The target, peptide deformylase: MRPSEQMRDLGVVQRGAPVLAERARVFDLPTEREAAEQAIERLFSSMERIGQVHPFAKGMGIAAPQIGIGRAAAVVQPHAPEAPAIVLLNPRITDRSSEEDEQYEGCLSFFDVRGMVPRPLWITVETTTLEGRLVSTTYERGLARLVHHEIDHLDGLLYTAQMRTGVAPIPVEEYRQTGQAWAYEQ

The starting design, a 78-residue minibinder: NREVVRQIEKLMRRAVKLLALLAITGKGGKIIAALEETFRQIDRKLAELKKKDRRAYRIYKWIVDKMKALFRELKARQ

The two are predicted to dock like this:
């Protein structure tokens, strides 16, 4: 079974679906608190099911559009064993470094390929609590990359939108021969 | 002792989710109660693991202690 077919069978929306190409609608918090909580619960349930099939030793993320929810929520599990999962509600990047690095990324919505993606070394992200309070957090290096990837989904973007002109993703089989499985979290 | 480790990991995944939820709310009383119960269950399983596999116990205890430290910090912010 191809990786993309396995993800589809687990309920991950695949590239080509309109919800992945549309800007996710923000939650009006705290008014829509229950909707936000339900989206978060579904995201965690999906992340758990996927993690039982794919070992993500380097961490993983999933955005609400990838499970068919056109709302601005995502969850990220960092690779560090002591780090809690991160919930992103109504995230907005408010600052970023001019300096970038390039790492391979994979996306659950087209999981048969990996792409080399330039991203800022750090980003500052504003999120909303369930009570509607704004919180600002700066993420660095691998975690910044992972968070940025999920925020892009909420803007209707796949990582191919961030790739250099003329660069194409490579088949996952070719990527595995490089020895760089899931290195983008460093 | 594979079963004990599997049970601890399931409880730890629950704690990870609950901690993430607690971090995004100022009204976390139900989440705090659920975390307290989850850590009580983890502690019972850690005690069982300590008797069966001390090396595994040290690894999981270290991780759980970090989770508890974060829990105390988040609880204090409520």
């Amino acid at each position: 079974m191809r990786p993309s077919e396995q993800m589809r069978d687990l309920g991950v929306v695949q590239r080509g679906a309109p919800v992945l190409a549309e800007r996710a609608r923000v939650f009006d918090l705290p008014t829509e608190r229950e909707a936000a909580e339900q989206a978060i619960e579904r995201l965690f349930s999906s992340m758990e099911r996927i993690g039982q099939v794919h070992p993500f030793a380097k961490g993983m993320g999933i955005a609400a559009p990838q499970i068919g929810i056109g709302r601005a929520a995502a969850v990220v599990q960092p690779h560090a064993p002591e780090a809690p999962a991160i919930v992103l509600l109504n995230p907005r990047i408010t600052d970023r470094s001019s300096e970038e690095d390039e790492q391979y990324e994979g996306c659950l919505s087209f999981f048969d390929v990996r792409g080399m993606v330039p991203r800022p070394l750090w980003i500052t992200v504003e999120t909303t609590t369930l009570e509607g309070r704004l919180v600002s957090t700066t993420y660095e290096r691998g975690l910044a990359r992972l968070v940025h990837h999920e925020i892009d989904h909420l803007d209707g973007l796949l990582y191919t939108a961030q790739m250099r002109t003329g660069v194409a993703p490579i088949p996952v089989e070719e990527y595995r021969q490089t020895g760089q499985a899931w290195a983008y979290e460093q | 002792n594979r079963e004990v480790v599997r049970q601890i990991e399931k409880l730890m995944r629950r704690a990870v989710k609950l901690l993430a939820l607690l971090a995004i709310t100022g009204k976390g009383g139900k989440i705090i109660a659920a975390l307290e119960e989850t850590f009580r269950q983890i502690d019972r399983k850690l005690a069982e693991l300590k008797k069966k596999d001390r090396r595994a116990y040290r690894i999981y205890k270290w991780i759980v202690d970090k989770m508890k430290a974060l829990f105390r910090e988040l609880k204090a912010r409520q």

The site combined a target helix carrying Glu41 and Phe44, a loop running from Pro81 to Ala85, a strand carrying Val87, and another loop with Leu130 and Glu131. The binder reached it with helix 1, the loop just after that helix, and helix 3. All structures and outcomes described here came from computational prediction, and real binding may differ. Each step made one mutation in the parent sequence, meaning the best design up to that point, and was judged against it.

## Step 1: Arg44→Glu

Arg44→Glu, in helix 2 of the binder, scored about level with the parent sequence. Neither side chain kept up a contact with the target, which probably explains why even a reversal of charge mattered so little. Arg44 was retained.

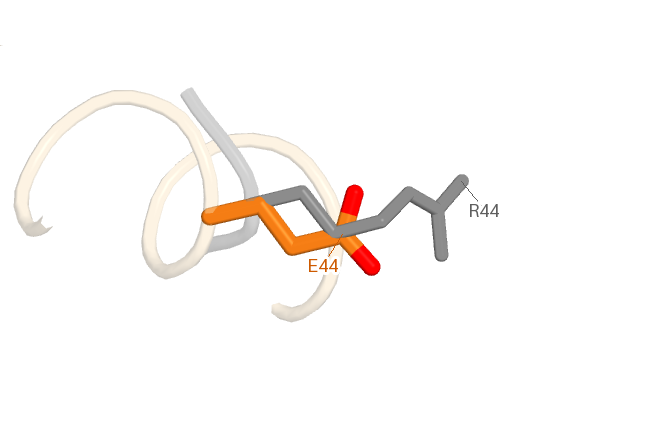
Arg44→Glu, with the old side chain in gray and the new one in orange; target residues, blue in other close-ups, are too distant to appear. Here and below, any dashes link polar atoms that lie close in one sampled model; the discussion ignores those that don't recur across predictions.

## Step 2: Ala20→Met

Ala20→Met, in helix 1, brought a large predicted loss. The alanine's methyl group had rested against target Ala85, whereas the methionine variant could not be placed on the target with confidence. A likely reason is that the helix lay too close to the target here to admit a long side chain.

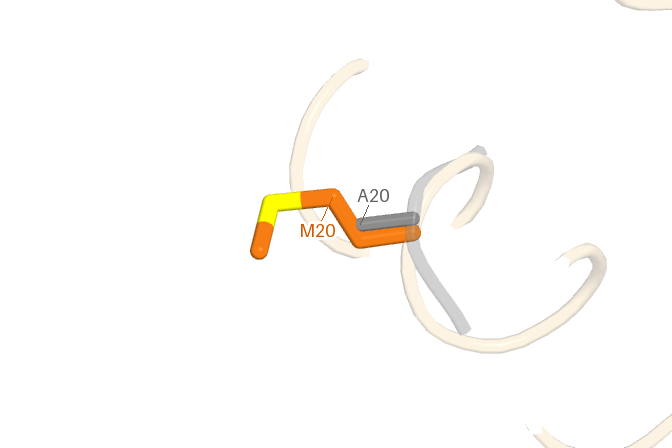
Ala20→Met, with no target residue near enough to be drawn.

## Step 3: Ile24→Tyr

With Ile24→Tyr, at the end of helix 1, the design scored far below the parent sequence. Isoleucine had made nonpolar contact with target Val87 and Leu130, and its backbone had hydrogen-bonded to that of Leu130. The variant had no reliable binding geometry. Tyrosine's broad ring and polar hydroxyl may have been a poor match for this aliphatic patch.

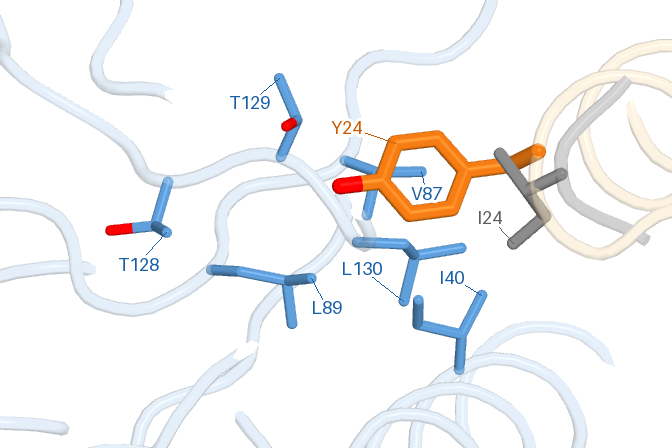
Ile24→Tyr among target residues including Ile40, Val87, Leu89 and Leu130.

## Step 4: Gly26→Tyr

Gly26→Tyr, in the loop after helix 1, scored below the parent sequence. The glycine backbone had formed a hydrogen bond to target Glu131, but with tyrosine the binder's placement became uncertain. An aromatic ring may have been hard to accommodate where the two loops met.

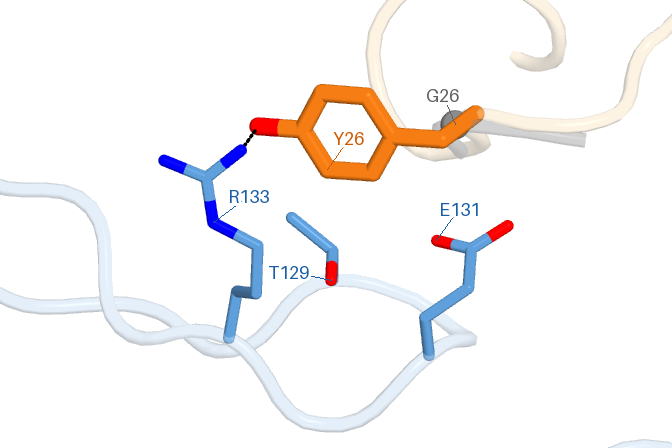
Gly26→Tyr with target Thr129, Glu131 and Arg133.

## Step 5: Lys66→Tyr

In helix 3, Lys66→Tyr produced a large predicted loss. Lysine had lain against target Glu82, and no dependable arrangement of the complex emerged after the mutation. A flexible, positively charged side chain plausibly suited that acidic neighbor better than a rigid, neutral ring. The starting design remained the parent sequence.

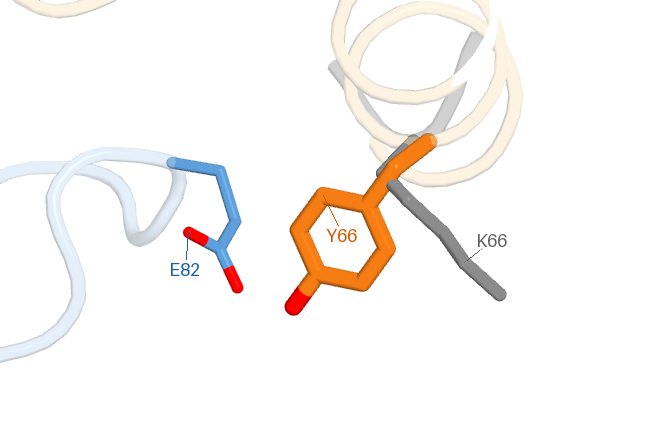
Lys66→Tyr with target Glu82.

## Step 6: Ala20→Gly

Ala20→Gly, in helix 1, scored far above the parent sequence. Where alanine had pressed on target Ala85, glycine only grazed Pro84, Ala85 and Val87. New contacts appeared elsewhere: binder Val16 met target Ala83, and binder Lys66 formed a salt bridge with target Glu82.

Glycine usually costs a helix some stability, but here removing a methyl group seems to have let the surrounding residues settle against the target. That reading also fitted the methionine result. Gly20 was carried forward in the new parent sequence.

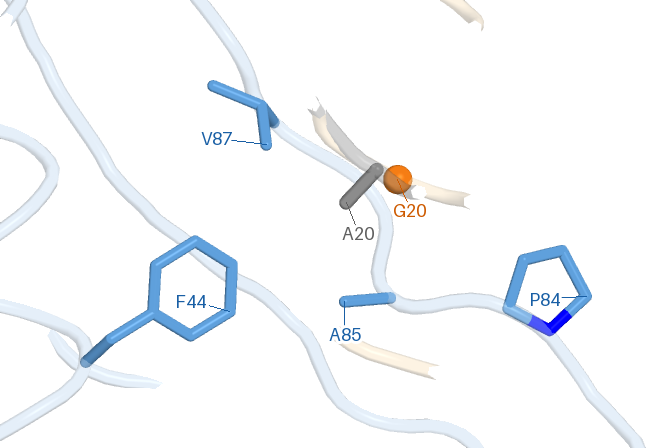
Ala20→Gly with target Phe44, Pro84, Ala85 and Val87.

## Step 7: Ile24→Glu

Ile24→Glu led to a large predicted loss. Isoleucine had still been covering target Val87 and Leu130 in the parent sequence, while the glutamate variant found no convincing position on the target. Burying a carboxylate against nonpolar groups strips away its water without offering a partner, which may have been the difficulty.

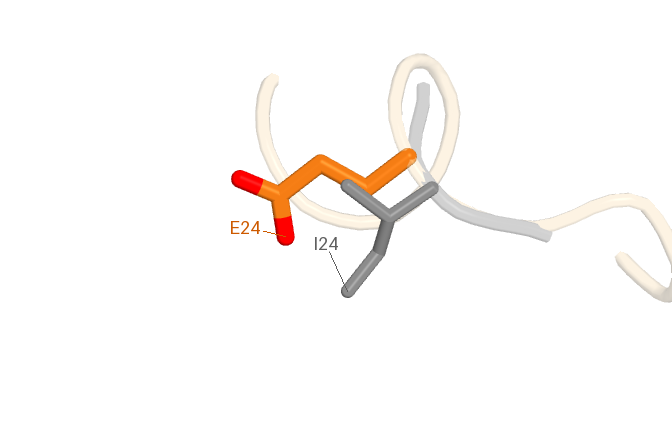
Ile24→Glu, with no target residue within drawing range.

## Step 8: Lys66→Glu

After Lys66→Glu, the design scored far below the parent sequence. Lysine had both leaned on target Glu82 and paired with its charge. The variant's docking was too uncertain to interpret, but the mutation presumably replaced that attraction with repulsion between two acidic side chains.

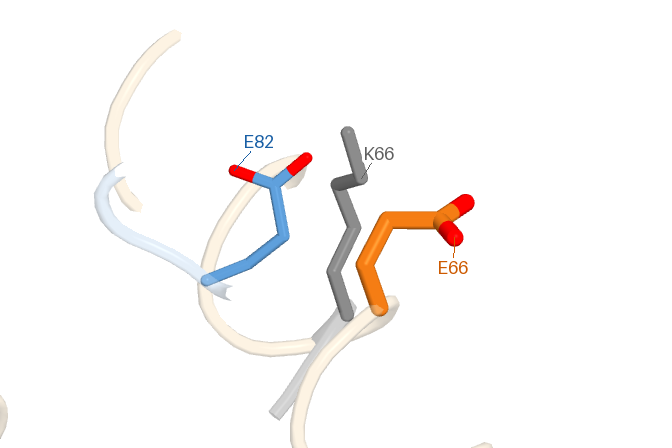
Lys66→Glu with target Glu82.

## Step 9: Gly20→Val

Gly20→Val gave a large predicted loss. Glycine had sat just at the surface of target Pro84, Ala85 and Val87, and with valine the complex was no longer modelled with confidence. Valine branches right beside the backbone, so it probably added bulk where there was least room. Gly20 stayed.

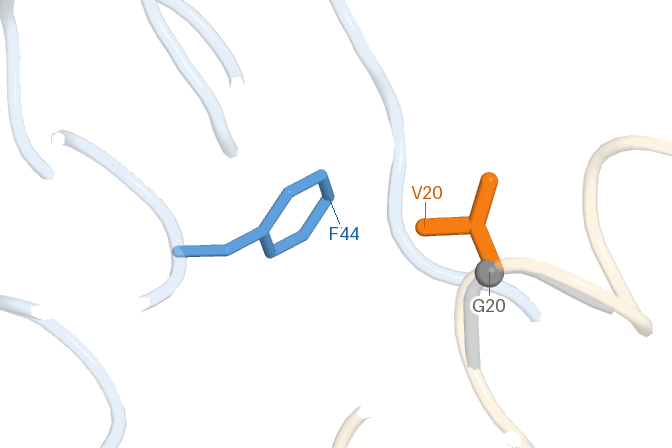
Gly20→Val with target Phe44.

## Step 10: Leu21→Lys

Leu21→Lys, in helix 1, put the design far below the parent sequence. Leucine had lain against the aromatic side chain of target Phe44; the lysine variant had no well-defined place on the target. Trading a branched hydrocarbon for a chain with a charged tip likely spoiled a hydrophobic contact, although an effect on the binder's own fold was also possible.

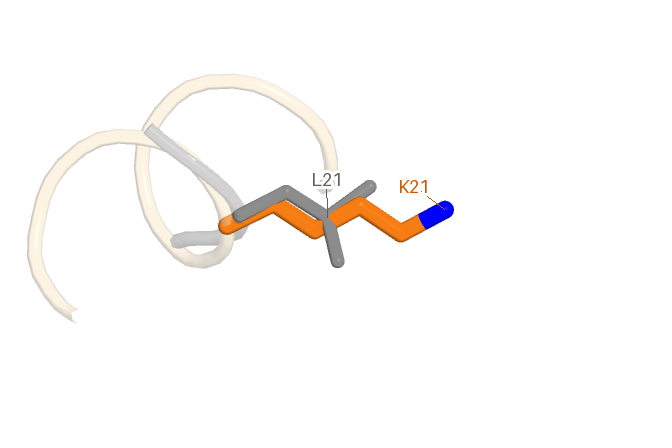
Leu21→Lys, with no target residue close enough to show.

## Step 11: Lys66→Gly

For Lys66→Gly, the predicted loss was large. Glycine kept neither the packing nor the salt bridge with target Glu82, and binder Ile63, about a helical turn away, lost its contact with target Pro81. Since glycine added no bulk or opposing charge, the result suggested that lysine itself contributed, though glycine may also have loosened helix 3.

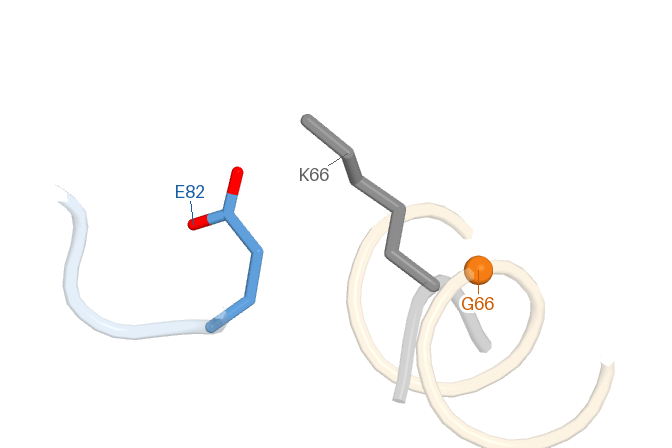
Lys66→Gly with target Glu82.

## Step 12: Gly26→Asp

Gly26→Asp, in the binder's loop, brought a large predicted gain. The backbone hydrogen bond to target Glu131 survived, while the new side chain rested against Glu131 and formed a salt bridge with target Arg133. This placed the negative charges of Asp26 and Glu131 close together, but the added packing and the pairing with arginine apparently outweighed the repulsion. Asp26 joined Gly20 in the parent sequence.

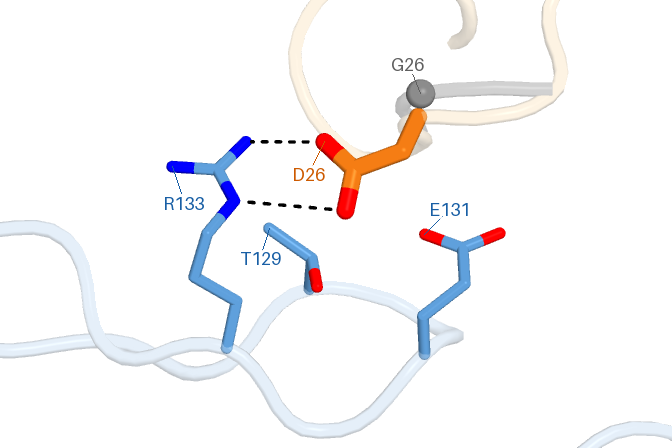
Gly26→Asp with target Thr129, Glu131 and Arg133.

## Step 13: Ile24→Gln

The Ile24→Gln variant scored below the parent sequence. Glutamine preserved the contact with target Val87 and the backbone hydrogen bond with Leu130, and it added a hydrogen bond to the backbone of Val87. However, it no longer packed against Leu130. The extra polar bond seemingly did not repay the lost hydrophobic contact.

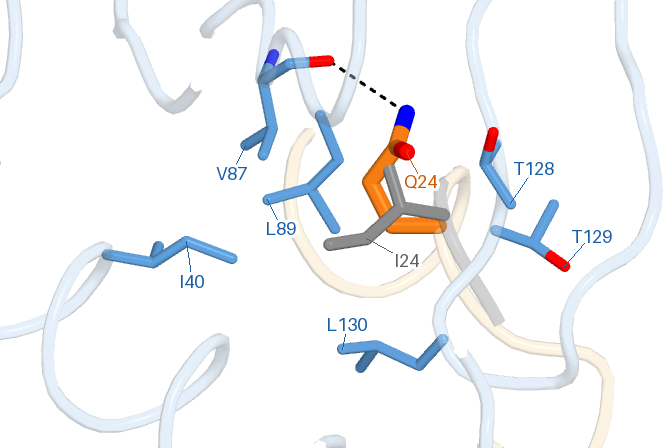
Ile24→Gln among target residues including Ile40, Val87, Leu89 and Leu130.

## Step 14: Ile24→Arg

Ile24→Arg resulted in a large predicted loss. In place of isoleucine's fit against target Val87 and Leu130, there was no trustworthy model of the interface. Both charges had now fared badly at this position, as would be expected of a patch that preferred a nonpolar partner.

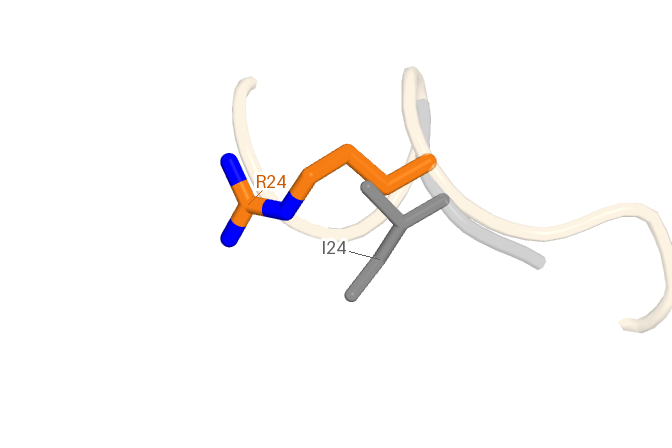
Ile24→Arg, with no target residue near enough to appear.

## Step 15: Thr25→Lys

With Thr25→Lys, in the loop after helix 1, the design scored below the parent sequence. Threonine's hydrogen bond to target Glu131 disappeared. Lysine instead formed a salt bridge with target Glu37 and touched Leu130, and binder Leu21 picked up a contact with target Phe44 that the current parent sequence lacked. The lysine also came near the positive charge of target Arg33. That repulsion, the missing hydrogen bond, or both may have outweighed the new contacts.

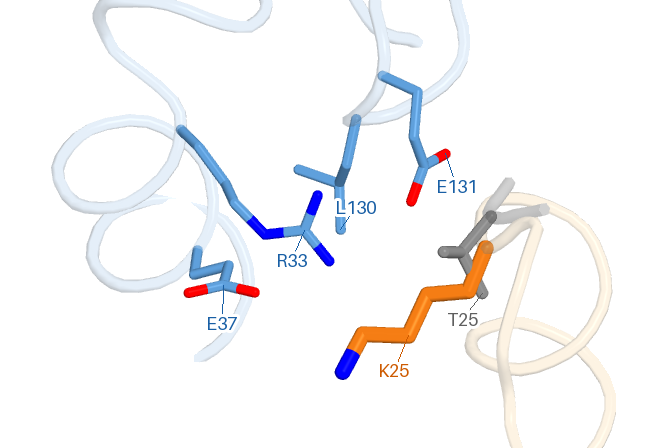
Thr25→Lys with target Arg33, Glu37, Leu130 and Glu131.

## Step 16: Asp26→Leu

Asp26→Leu scored far below the parent sequence. The backbone still bonded to target Glu131, but the packing against that residue was gone, and leucine merely lay against Arg133 where aspartate had made a salt bridge. Binder Leu19 also lost touch with target Pro84. Because leucine and aspartate branch alike, the comparison pointed to the value of the negative charge.

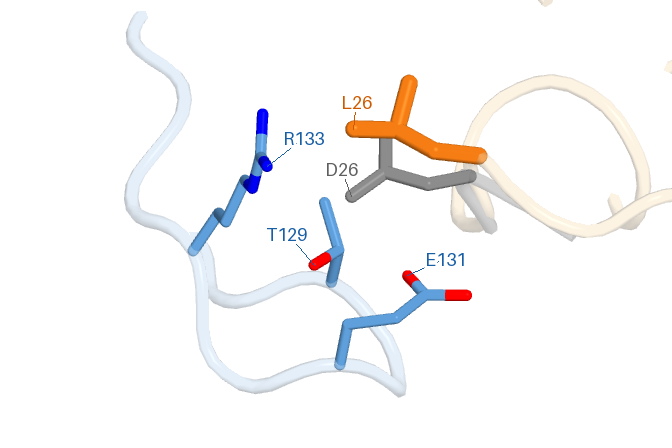
Asp26→Leu with target Thr129, Glu131 and Arg133.

## Step 17: Ile24→Tyr

Ile24→Tyr, this time in the parent sequence carrying Gly20 and Asp26, again gave a large predicted loss. Here the contacts could be read: tyrosine kept the packing with target Val87 and the backbone bond with Leu130, but not the packing with Leu130. Binder Val16 gained a contact with target Glu82, while binder Leu19 left Pro84. The ring may therefore have shifted the seating of helix 1.

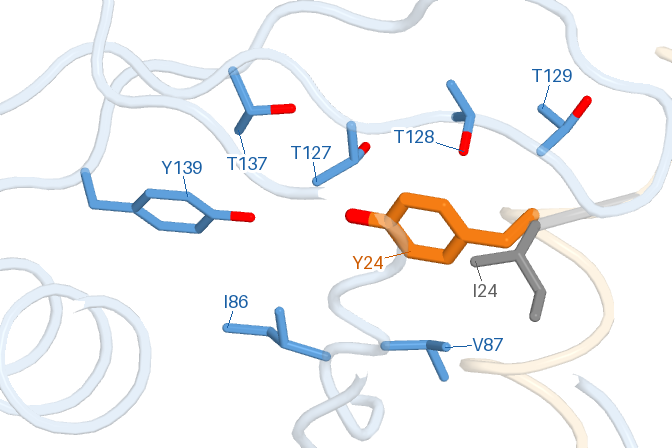
Ile24→Tyr among target residues including Ile86, Val87, Thr129 and Tyr139.

## Step 18: Leu19→Phe

Leu19→Phe, in helix 1, left the prediction essentially unchanged. Phenylalanine rested on target Pro84 as leucine had. Binder Val16 gained a contact with target Glu82, while binder Ile63 and Lys66 lost their packing against Pro81 and Glu82, respectively. These changes may have roughly cancelled, and Leu19 was kept.

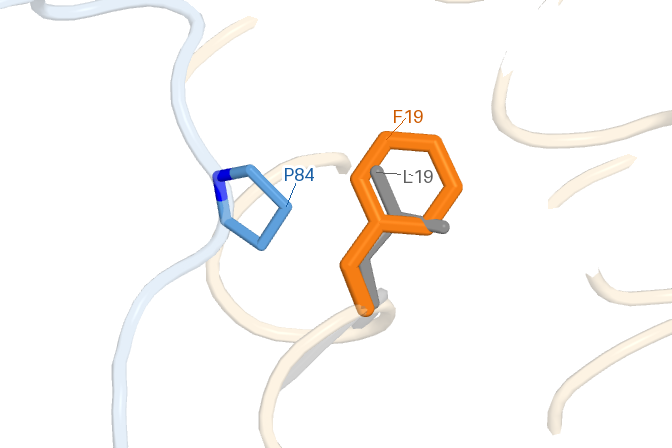
Leu19→Phe with target Pro84.

## The final design and the target's preferences

The best design of the series carried Ala20→Gly/Gly26→Asp. It scored far above the starting design, and its interface was predicted with confidence.

Its sequence: NREVVRQIEKLMRRAVKLLGLLAITDKGGKIIAALEETFRQIDRKLAELKKKDRRAYRIYKWIVDKMKALFRELKARQ

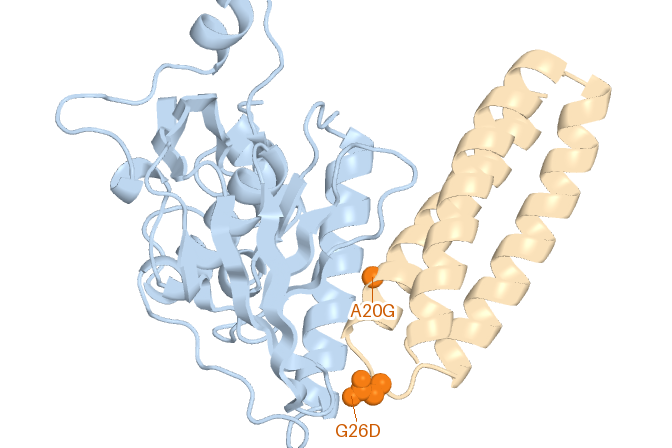
The whole final complex, with the target in pale blue, the binder in pale orange and the changes Ala20→Gly/Gly26→Asp marked by orange spheres.

Along binder helix 1, the predictions favored a close, largely nonpolar fit. Glycine was best at position 20, facing target Pro84, Ala85 and Val87. Position 24 called for a branched hydrophobic side chain that reached both Val87 and Leu130, with isoleucine ahead of every replacement tried. Leucine was preferred to lysine at 21, and either leucine or phenylalanine served at 19. Binder Val16 contacted the target's Ala83 to Ala85 stretch, and Lys17 paired with target Glu41 while lying on Phe44, but neither was varied.

Around that center, the predictions favored specific polar partners: threonine at binder position 25 for target Glu131, aspartate at 26 for Arg133, and lysine at 66 for Glu82. Binder Ile63, Met67 and Leu70, also untested, added packing along the target's Pro81 to Pro84 segment.

The changes predicted to weaken binding, and so the ones to avoid, were added bulk at 20, a polar or charged residue or tyrosine at 24, lysine at 21 or 25, a bulky uncharged residue at 26, and removal of the lysine at 66.